Mutational analysis of a minibinder against a DUF4387 protein

A phenylalanine on a β-strand is the only aromatic residue of the site considered here, where it lies among aliphatic, polar and charged side chains. The target is a DUF4387 domain-containing protein from Alphaproteobacteria, and the sequence may represent one domain of it.

Target sequence: MTARRLREIADIVRSKNAGPYRITFDILCRDRANYELIRDSGAITPATVARAYGLSESDISSFFAIDQANAIKVTIRRPRAQGASGEGDMYGCQQHVPLMSMLVPTP

Starting design: QHFEFEEEEEEEEVEAIRRILLKLIERILEIVEKLSGDEDLFFEVMIAALDYLDFVEEAIERLREQ

This is the structural model for those sequences.
């Protein structure tokens, strides 16, 4: 049994603010096989993303596996507003870092 | 009771709009893939479509916060 980090399989892992209390992540693949590996492995689900960010599943406000785009789009609610305590570079630069490090089981 | 049902219908209509937009995006990407051999163009259109979905989702959420 082996596992690879999400950033090693996906072509783009990105984040965007979605208003003051939400962050949207996109996981984009050029290769359909890599998309299917991520989609079907169980590595990226509302449950696993919530766990990686210290959230409950109810904080996952939307989750889409978009087969025609080879993409997974997930939006989370953050418990605190943008710019709260600890705002500096960490918020701007690292929002998708936990997602990129998630382990995808590989054959 | 009646008021509560109307709120549920509005939420369902918002979710239906989301699903329609996702299907439209998927169909646009299908067409781009079939008509273009340029994988870089397809990837760029995909990124732009996902950005547009983000904008629509944000607009919907702002309306619900009113």
């Amino acid at each position: 049994m082996t596992a690879r980090r999400l950033r090693e399989i996906a072509d783009i892992v990105r984040s965007k603010n979605a208003g003051p209390y939400r962050i949207t992540f996109d996981i984009l693949c050029r290769d359909r096989a890599n998309y299917e590996l991520i989609r079907d492995s169980g590595a990226i689900t509302p449950a696993t993303v919530a766990r990686a960010y210290g959230l409950s599943e109810s904080d996952i406000s939307s989750f889409f596996a978009i087969d025609q785009a080879n993409a997974i789009k997930v939006t989370i609610r953050r418990p605190r507003a943008q710019g709260a305590s600890g705002e500096g570079d960490m918020y701007g630069c690292q929002q998708h870092v936990p997602l990129m490090s998630m382990l995808v089981p590989t054959p | 009771q009646h008021f509560e049902f109307e709120e549920e219908e509005e939420e369902e209509e918002v979710e239906a709009i989301r699903r329609i937009l996702l299907k439209l995006i998927e169909r646009i990407l299908e067409i781009v893939e079939k008509l273009s051999g340029d994988e870089d163009l397809f990837f760029e259109v995909m990124i732009a479509a996902l950005d547009y979905l983000d904008f629509v989702e944000e607009a919907i959420e702002r309306l619900r916060e009113q």

All structures and changes in binding described here were computed, and none was measured. The starting design, a 66-residue minibinder, could not be placed on the target with confidence. Each variant was made from the best design so far, the incumbent, and compared with it. Mutations always refer to the binder.

1. The model estimated that D40Q did not change binding. The mutation replaced a negative charge on the binder's second helix with a neutral amide. Neither version had a reliable pose, so no contacts could be assigned, and the starting design remained the incumbent.

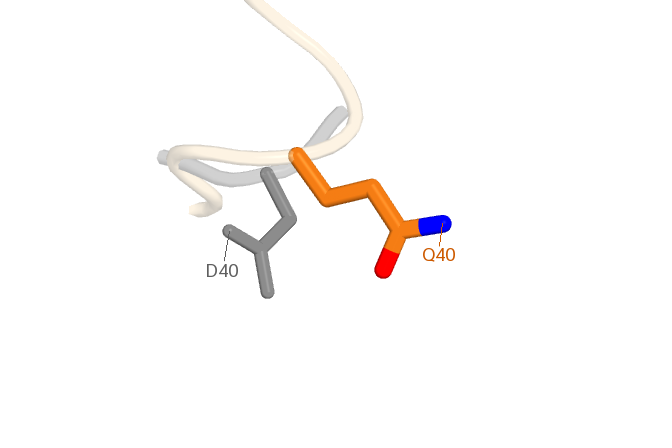
Close-up of D40Q, with the old binder laid onto the new pose, the old side chain in gray and the new one in orange; target residues, blue in these views, are too distant to be drawn here. Only one of the repeated predictions is pictured each time, with dashes for its possible hydrogen bonds; the description keeps to bonds found in a majority of the models.

2. For E30S, the prediction was that binding stayed flat. Exchanging a glutamate on the first helix for a small, uncharged serine left the binder's placement as uncertain as before, and the mutation was not kept.

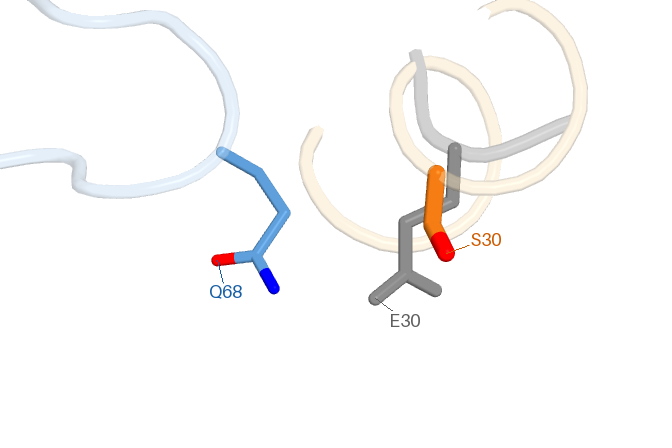
Close-up of E30S with target residue Q68.

3. The computed verdict on E26R was unchanged binding. This mutation reversed a charge on the first helix, but the complex remained too poorly defined to reveal which charge suited the position. E26 was retained.

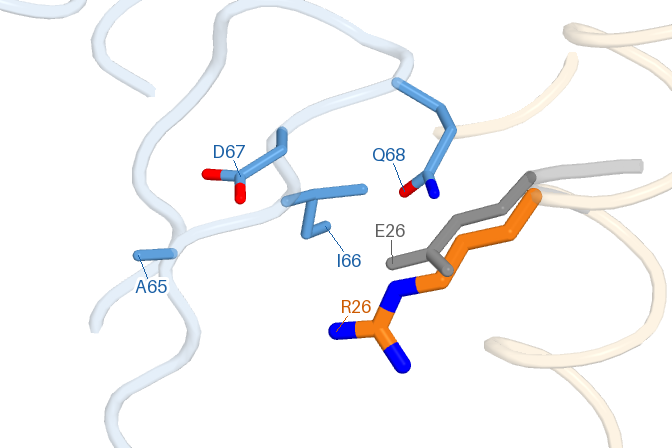
Close-up of E26R with target residues A65, I66, D67 and Q68.

4. Carrying F42Y, the design was predicted to bind about as well as the incumbent. Adding a hydroxyl to this ring on the second helix produced no dependable pose, and the starting design stood.

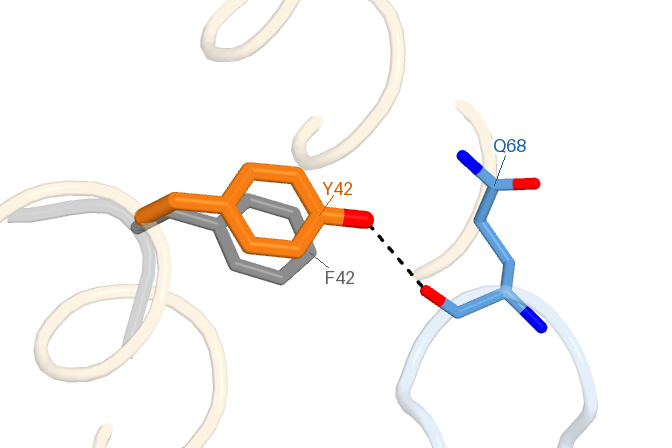
Close-up of F42Y with target residue Q68.

5. With L50M/E57F, the modelled binder held the target more firmly. A credible pose appeared, with both new residues of the second helix at the interface. M50 packed against the target's L28 and I66 and made a backbone hydrogen bond to its K73, while F57 lay against target F64. A flexible, unbranched methionine may fit between those aliphatic residues better than leucine, and a phenyl ring is a more natural partner for F64 than a carboxylate. Neither mutation was tested alone, so the credit belonged to the pair, which was carried forward.

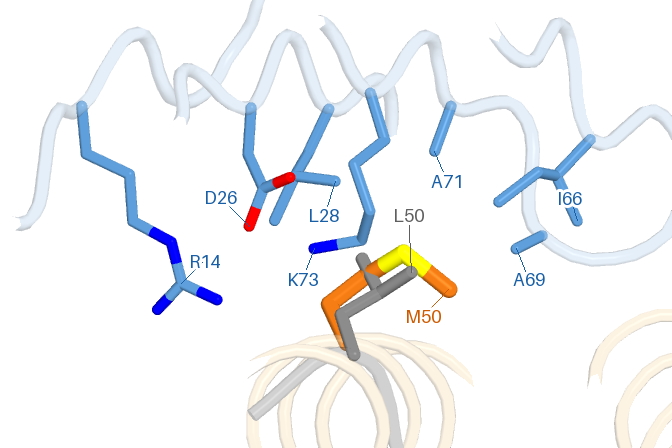
Close-up of L50M with target residues including L28, I66, A71 and K73.

6. R18K/M46R, compared with the incumbent, was predicted to enhance affinity. On the first helix, R18 had packed against target F64, whereas K18 only grazed it. On the second, R46 rested against target A69 just as M46 had. These contacts did not account for the gain. Both mutations passed into the new incumbent.

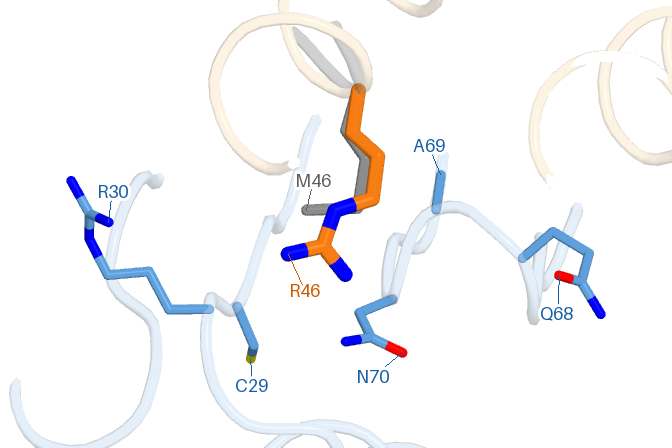
Close-up of M46R with target residues C29, R30, Q68, A69 and N70.

7. The model estimated that E15M/E65M boosted binding. E15, on the first helix, had only brushed the target's S61, S62 and F64, but M15 packed against S62 and F64. Elsewhere, binder D51 gained a salt bridge to target K16. Position 65, on the second helix, made no lasting contact with either side chain. Nonpolar packing at position 15 was therefore the more plausible source of the gain, although the variant did not isolate it. Both methionines were kept.

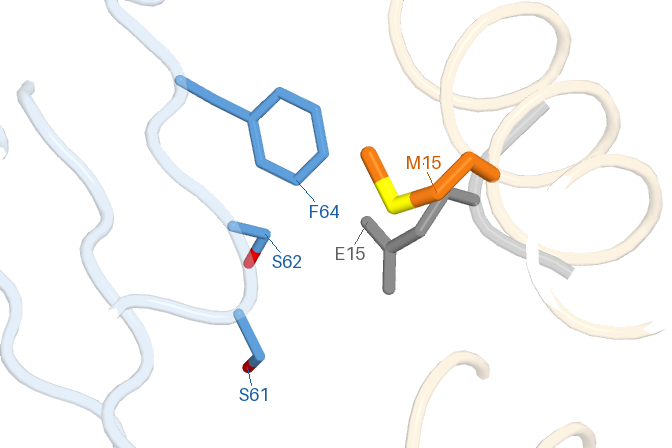
Close-up of E15M with target residues S61, S62 and F64.

8. For L22Y, predicted binding was sharply down. Like the leucine before it, the tyrosine on the first helix packed against target F64 and I66, and it added a hydrogen bond to the backbone of A65. However, binder E11 lost its salt bridge to target R77, and binder E26 lost both its packing on I66 and its hydrogen bond to the D67 backbone. The bulky ring probably displaced the helix, costing more on either side than the new bond repaid. The variant was discarded.

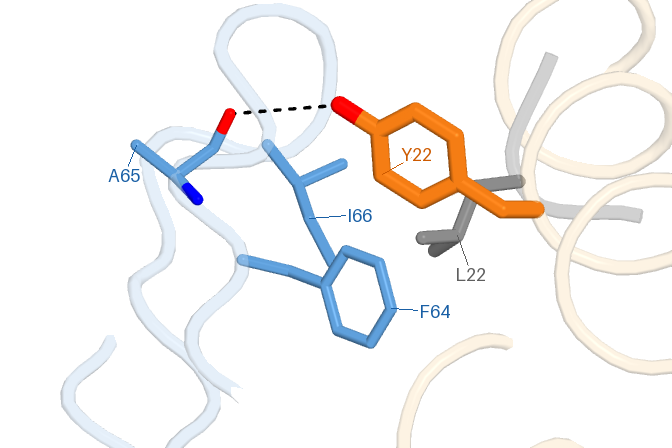
Close-up of L22Y with target residues F64, A65 and I66.

9. The computed verdict on E33R/M50A was greatly reduced binding. E33, on the first helix, had made only marginal contact with target Q68, and R33 made no consistent contact. A50 preserved the backbone hydrogen bond to target K73 but no longer packed against L28 and I66, and the salt bridge from binder E11 to target R77 also disappeared. A gap left by the shortened side chain was the likeliest cause, though the charge reversal may have contributed. Neither mutation was kept.

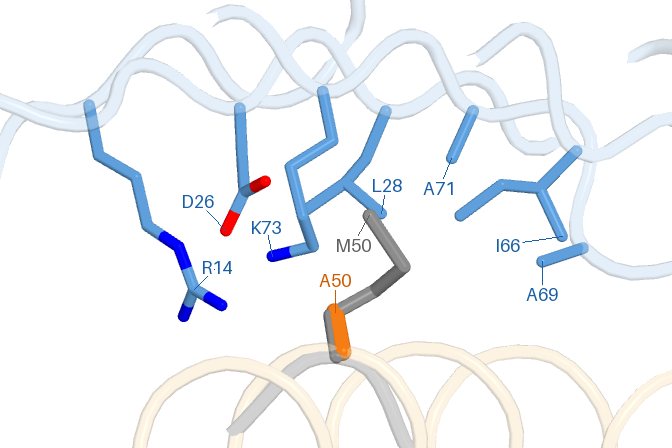
Close-up of M50A with target residues including L28, I66, A71 and K73.

10. Carrying E30L, the design was expected to bind no differently from the incumbent. Leucine packed against target Q68 as glutamate had, which suggested that this contact did not depend on charge. The incumbent was unchanged.

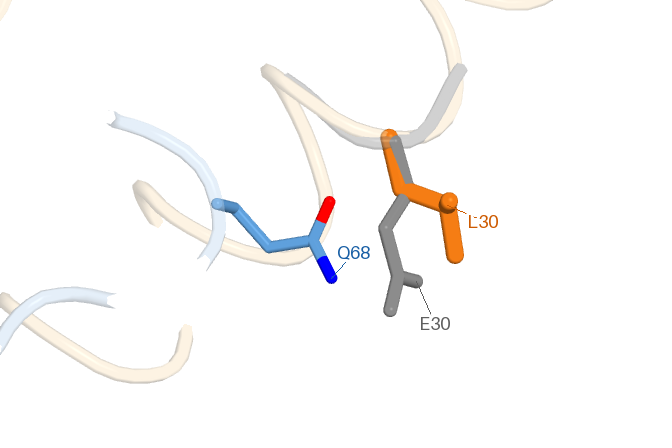
Close-up of E30L with target residue Q68.

11. With F43L/E61D, the modelled binder held the target less firmly. F43, on the second helix, had packed against the target's I12, C29 and R30, but L43 reached only R30, and binder M50 lost its contact with target L28. Further along the same helix, D61 maintained the salt bridge that E61 had made to target R22. The loss thus seemed to stem from poorer nonpolar packing around position 43, although the shorter acid could not be cleared. The pair was dropped.

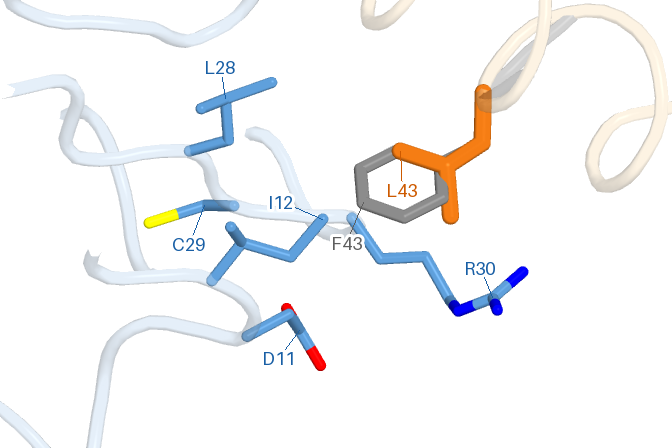
Close-up of F43L with target residues D11, I12, L28, C29 and R30.

12. L29A/D51S, compared with the incumbent, was predicted to reduce affinity severely. L29, on the first helix, had packed against target Q68 and A69, while D51, on the second, had formed salt bridges with target R14 and K16. With the nonpolar side chain truncated and the charge removed, the binder could no longer be placed reliably. Either loss might have been responsible, and the incumbent stood.

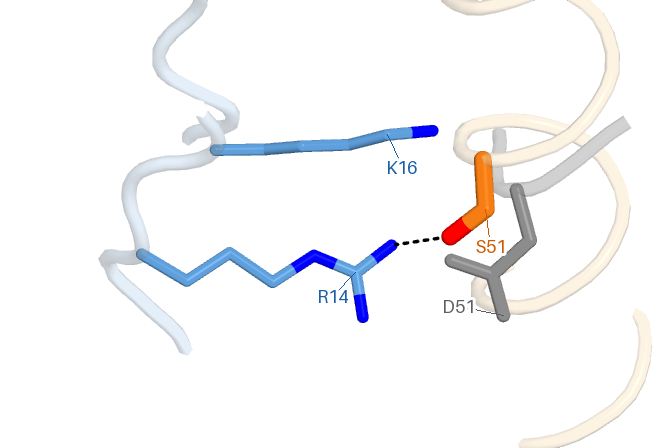
Close-up of D51S with target residues R14 and K16.

13. The model estimated that F43Q greatly diminished binding. Like leucine, glutamine kept the contact with target R30 and gave up I12 and C29. Binder R46 gained hydrogen bonds to the backbone of target C29 and A69, but binder D54 lost its salt bridge to target K16. This single mutation isolated the importance of position 43, and together with the leucine variant it suggested that a large hydrophobic ring was needed to cover the patch around I12. F43 was retained.

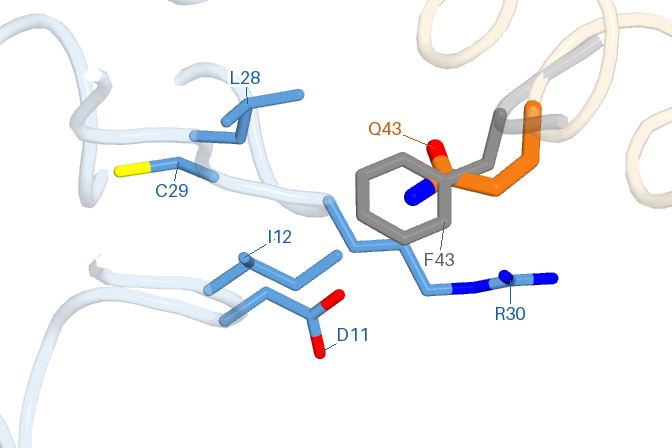
Close-up of F43Q with target residues D11, I12, L28, C29 and R30.

14. For E30D/M50Y, predicted binding was far down. The variant had no trustworthy pose, so neither the contact of E30 with target Q68 nor those of M50 with target L28, I66 and K73 could be recovered. Since position 30 had tolerated leucine, suspicion fell mainly on the tyrosine, which may have been too broad and rigid for the space that methionine filled. Both mutations were rejected.

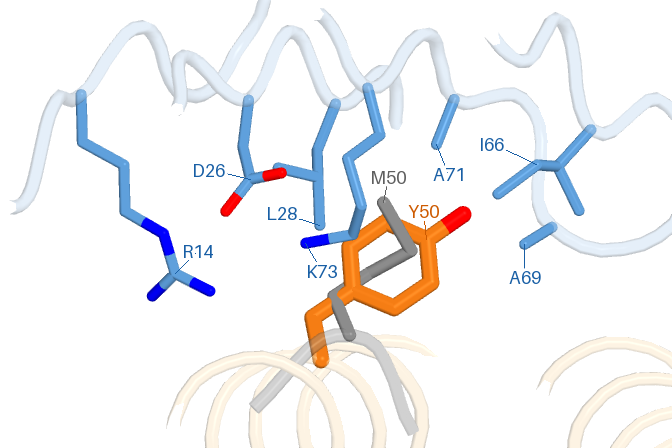
Close-up of M50Y with target residues including L28, I66, A71 and K73.

15. The computed verdict on E58L was essentially unchanged binding. E58, on the second helix, had hydrogen-bonded to the backbone of target G19, whereas L58 packed against the neighbouring A18. The polar and nonpolar contacts appeared to be of similar value, and the glutamate stayed.

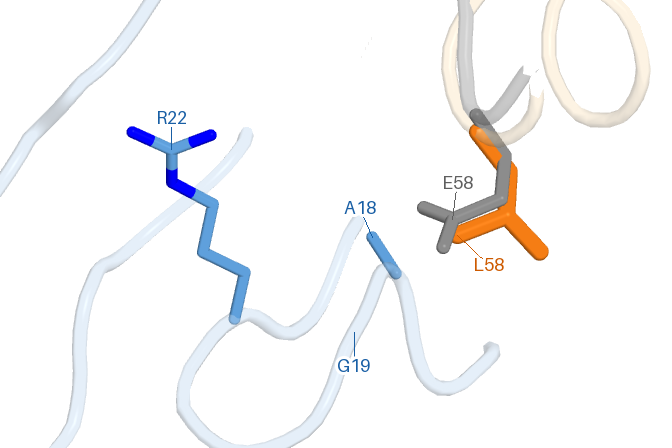
Close-up of E58L with target residues A18, G19 and R22.

16. Carrying L29H/M50E, the design was predicted to be a much weaker binder than the incumbent. Two hydrophobic side chains became polar, one that had packed on target Q68 and A69 and one that had packed on L28 and I66, and no reliable pose remained. A carboxylate at position 50 would plausibly be costly to bury, especially near target D26, but its effect could not be separated from that of the histidine. The variant was not carried forward.

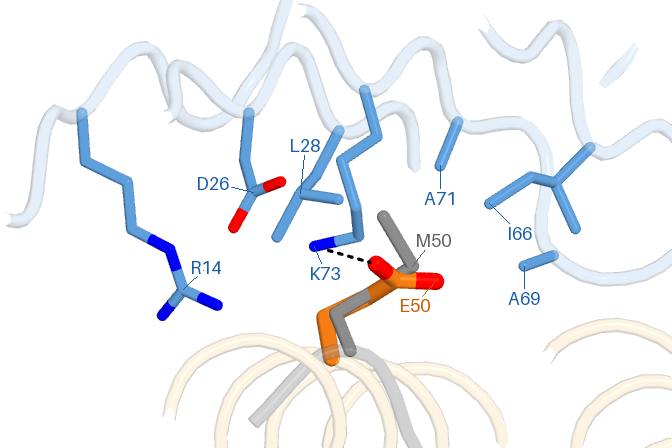
Close-up of M50E with target residues including D26, L28, I66 and K73.

17. With L22V, the modelled binder held the target more firmly. Valine preserved the packing on target F64 and I66, while binder K18 came to pack against F64 and binder F43 against L28. The gain came despite binder E30 losing contact with Q68 and binder E26 approaching the like-charged D67. Read alongside L22Y, this suggested that space at position 22 was limited and that a smaller side chain let the helices settle more favorably. The variant became the incumbent.

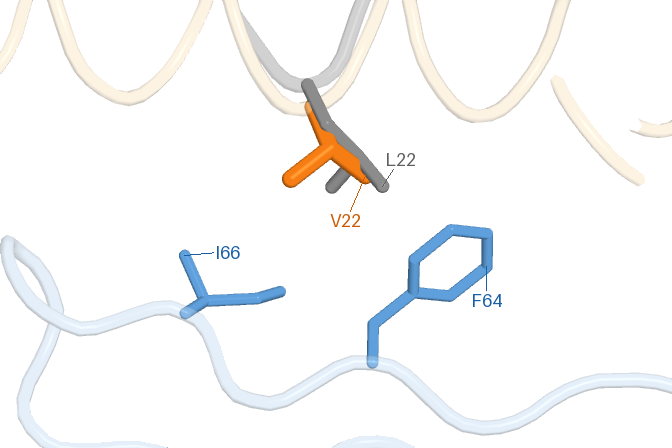
Close-up of L22V with target residues F64 and I66.

The best design overall carried E15M/R18K/L22V/M46R/L50M/E57F/E65M. It was predicted to bind far better than the starting design, and its interface was modelled with confidence.

Final design: QHFEFEEEEEEEEVMAIKRILVKLIERILEIVEKLSGDEDLFFEVRIAAMDYLDFVFEAIERLRMQ

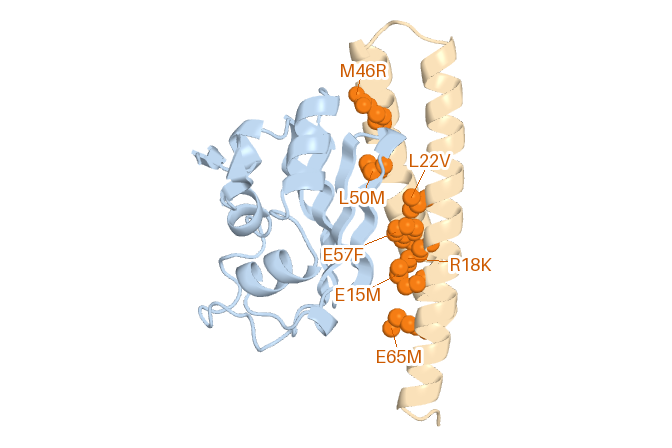
The whole final complex, with the target in pale blue, the binder in pale orange and the side chains that differ from the start as orange spheres.

The predictions favored a binder that covered the target's nonpolar strand residues with side chains of well-matched size. The clearest preferences, each supported by single mutations, were a compact hydrophobe at binder position 22 against target F64 and I66, and phenylalanine at 43 against I12, L28, C29 and R30. Paired mutations supported methionine at 50 against L28 and I66, methionine at 15 and phenylalanine at 57 against F64, and leucine at 29 against Q68 and A69.

Around this core, the model placed acidic binder residues opposite basic target residues: E11 with R77, D40 with R30, D51 with R14 and K16, D54 with K16 and K73, and E58 and E61 with R22. Their individual worth was largely untested, and positions 30 and 58 accepted leucine with little predicted effect. The predictions argued against a bulky ring at 22 and a smaller or polar residue at 43. With less certainty about the cause, they also disfavored a tiny, aromatic or charged residue at 50, the replacement of L29 and the loss of the charge at 51.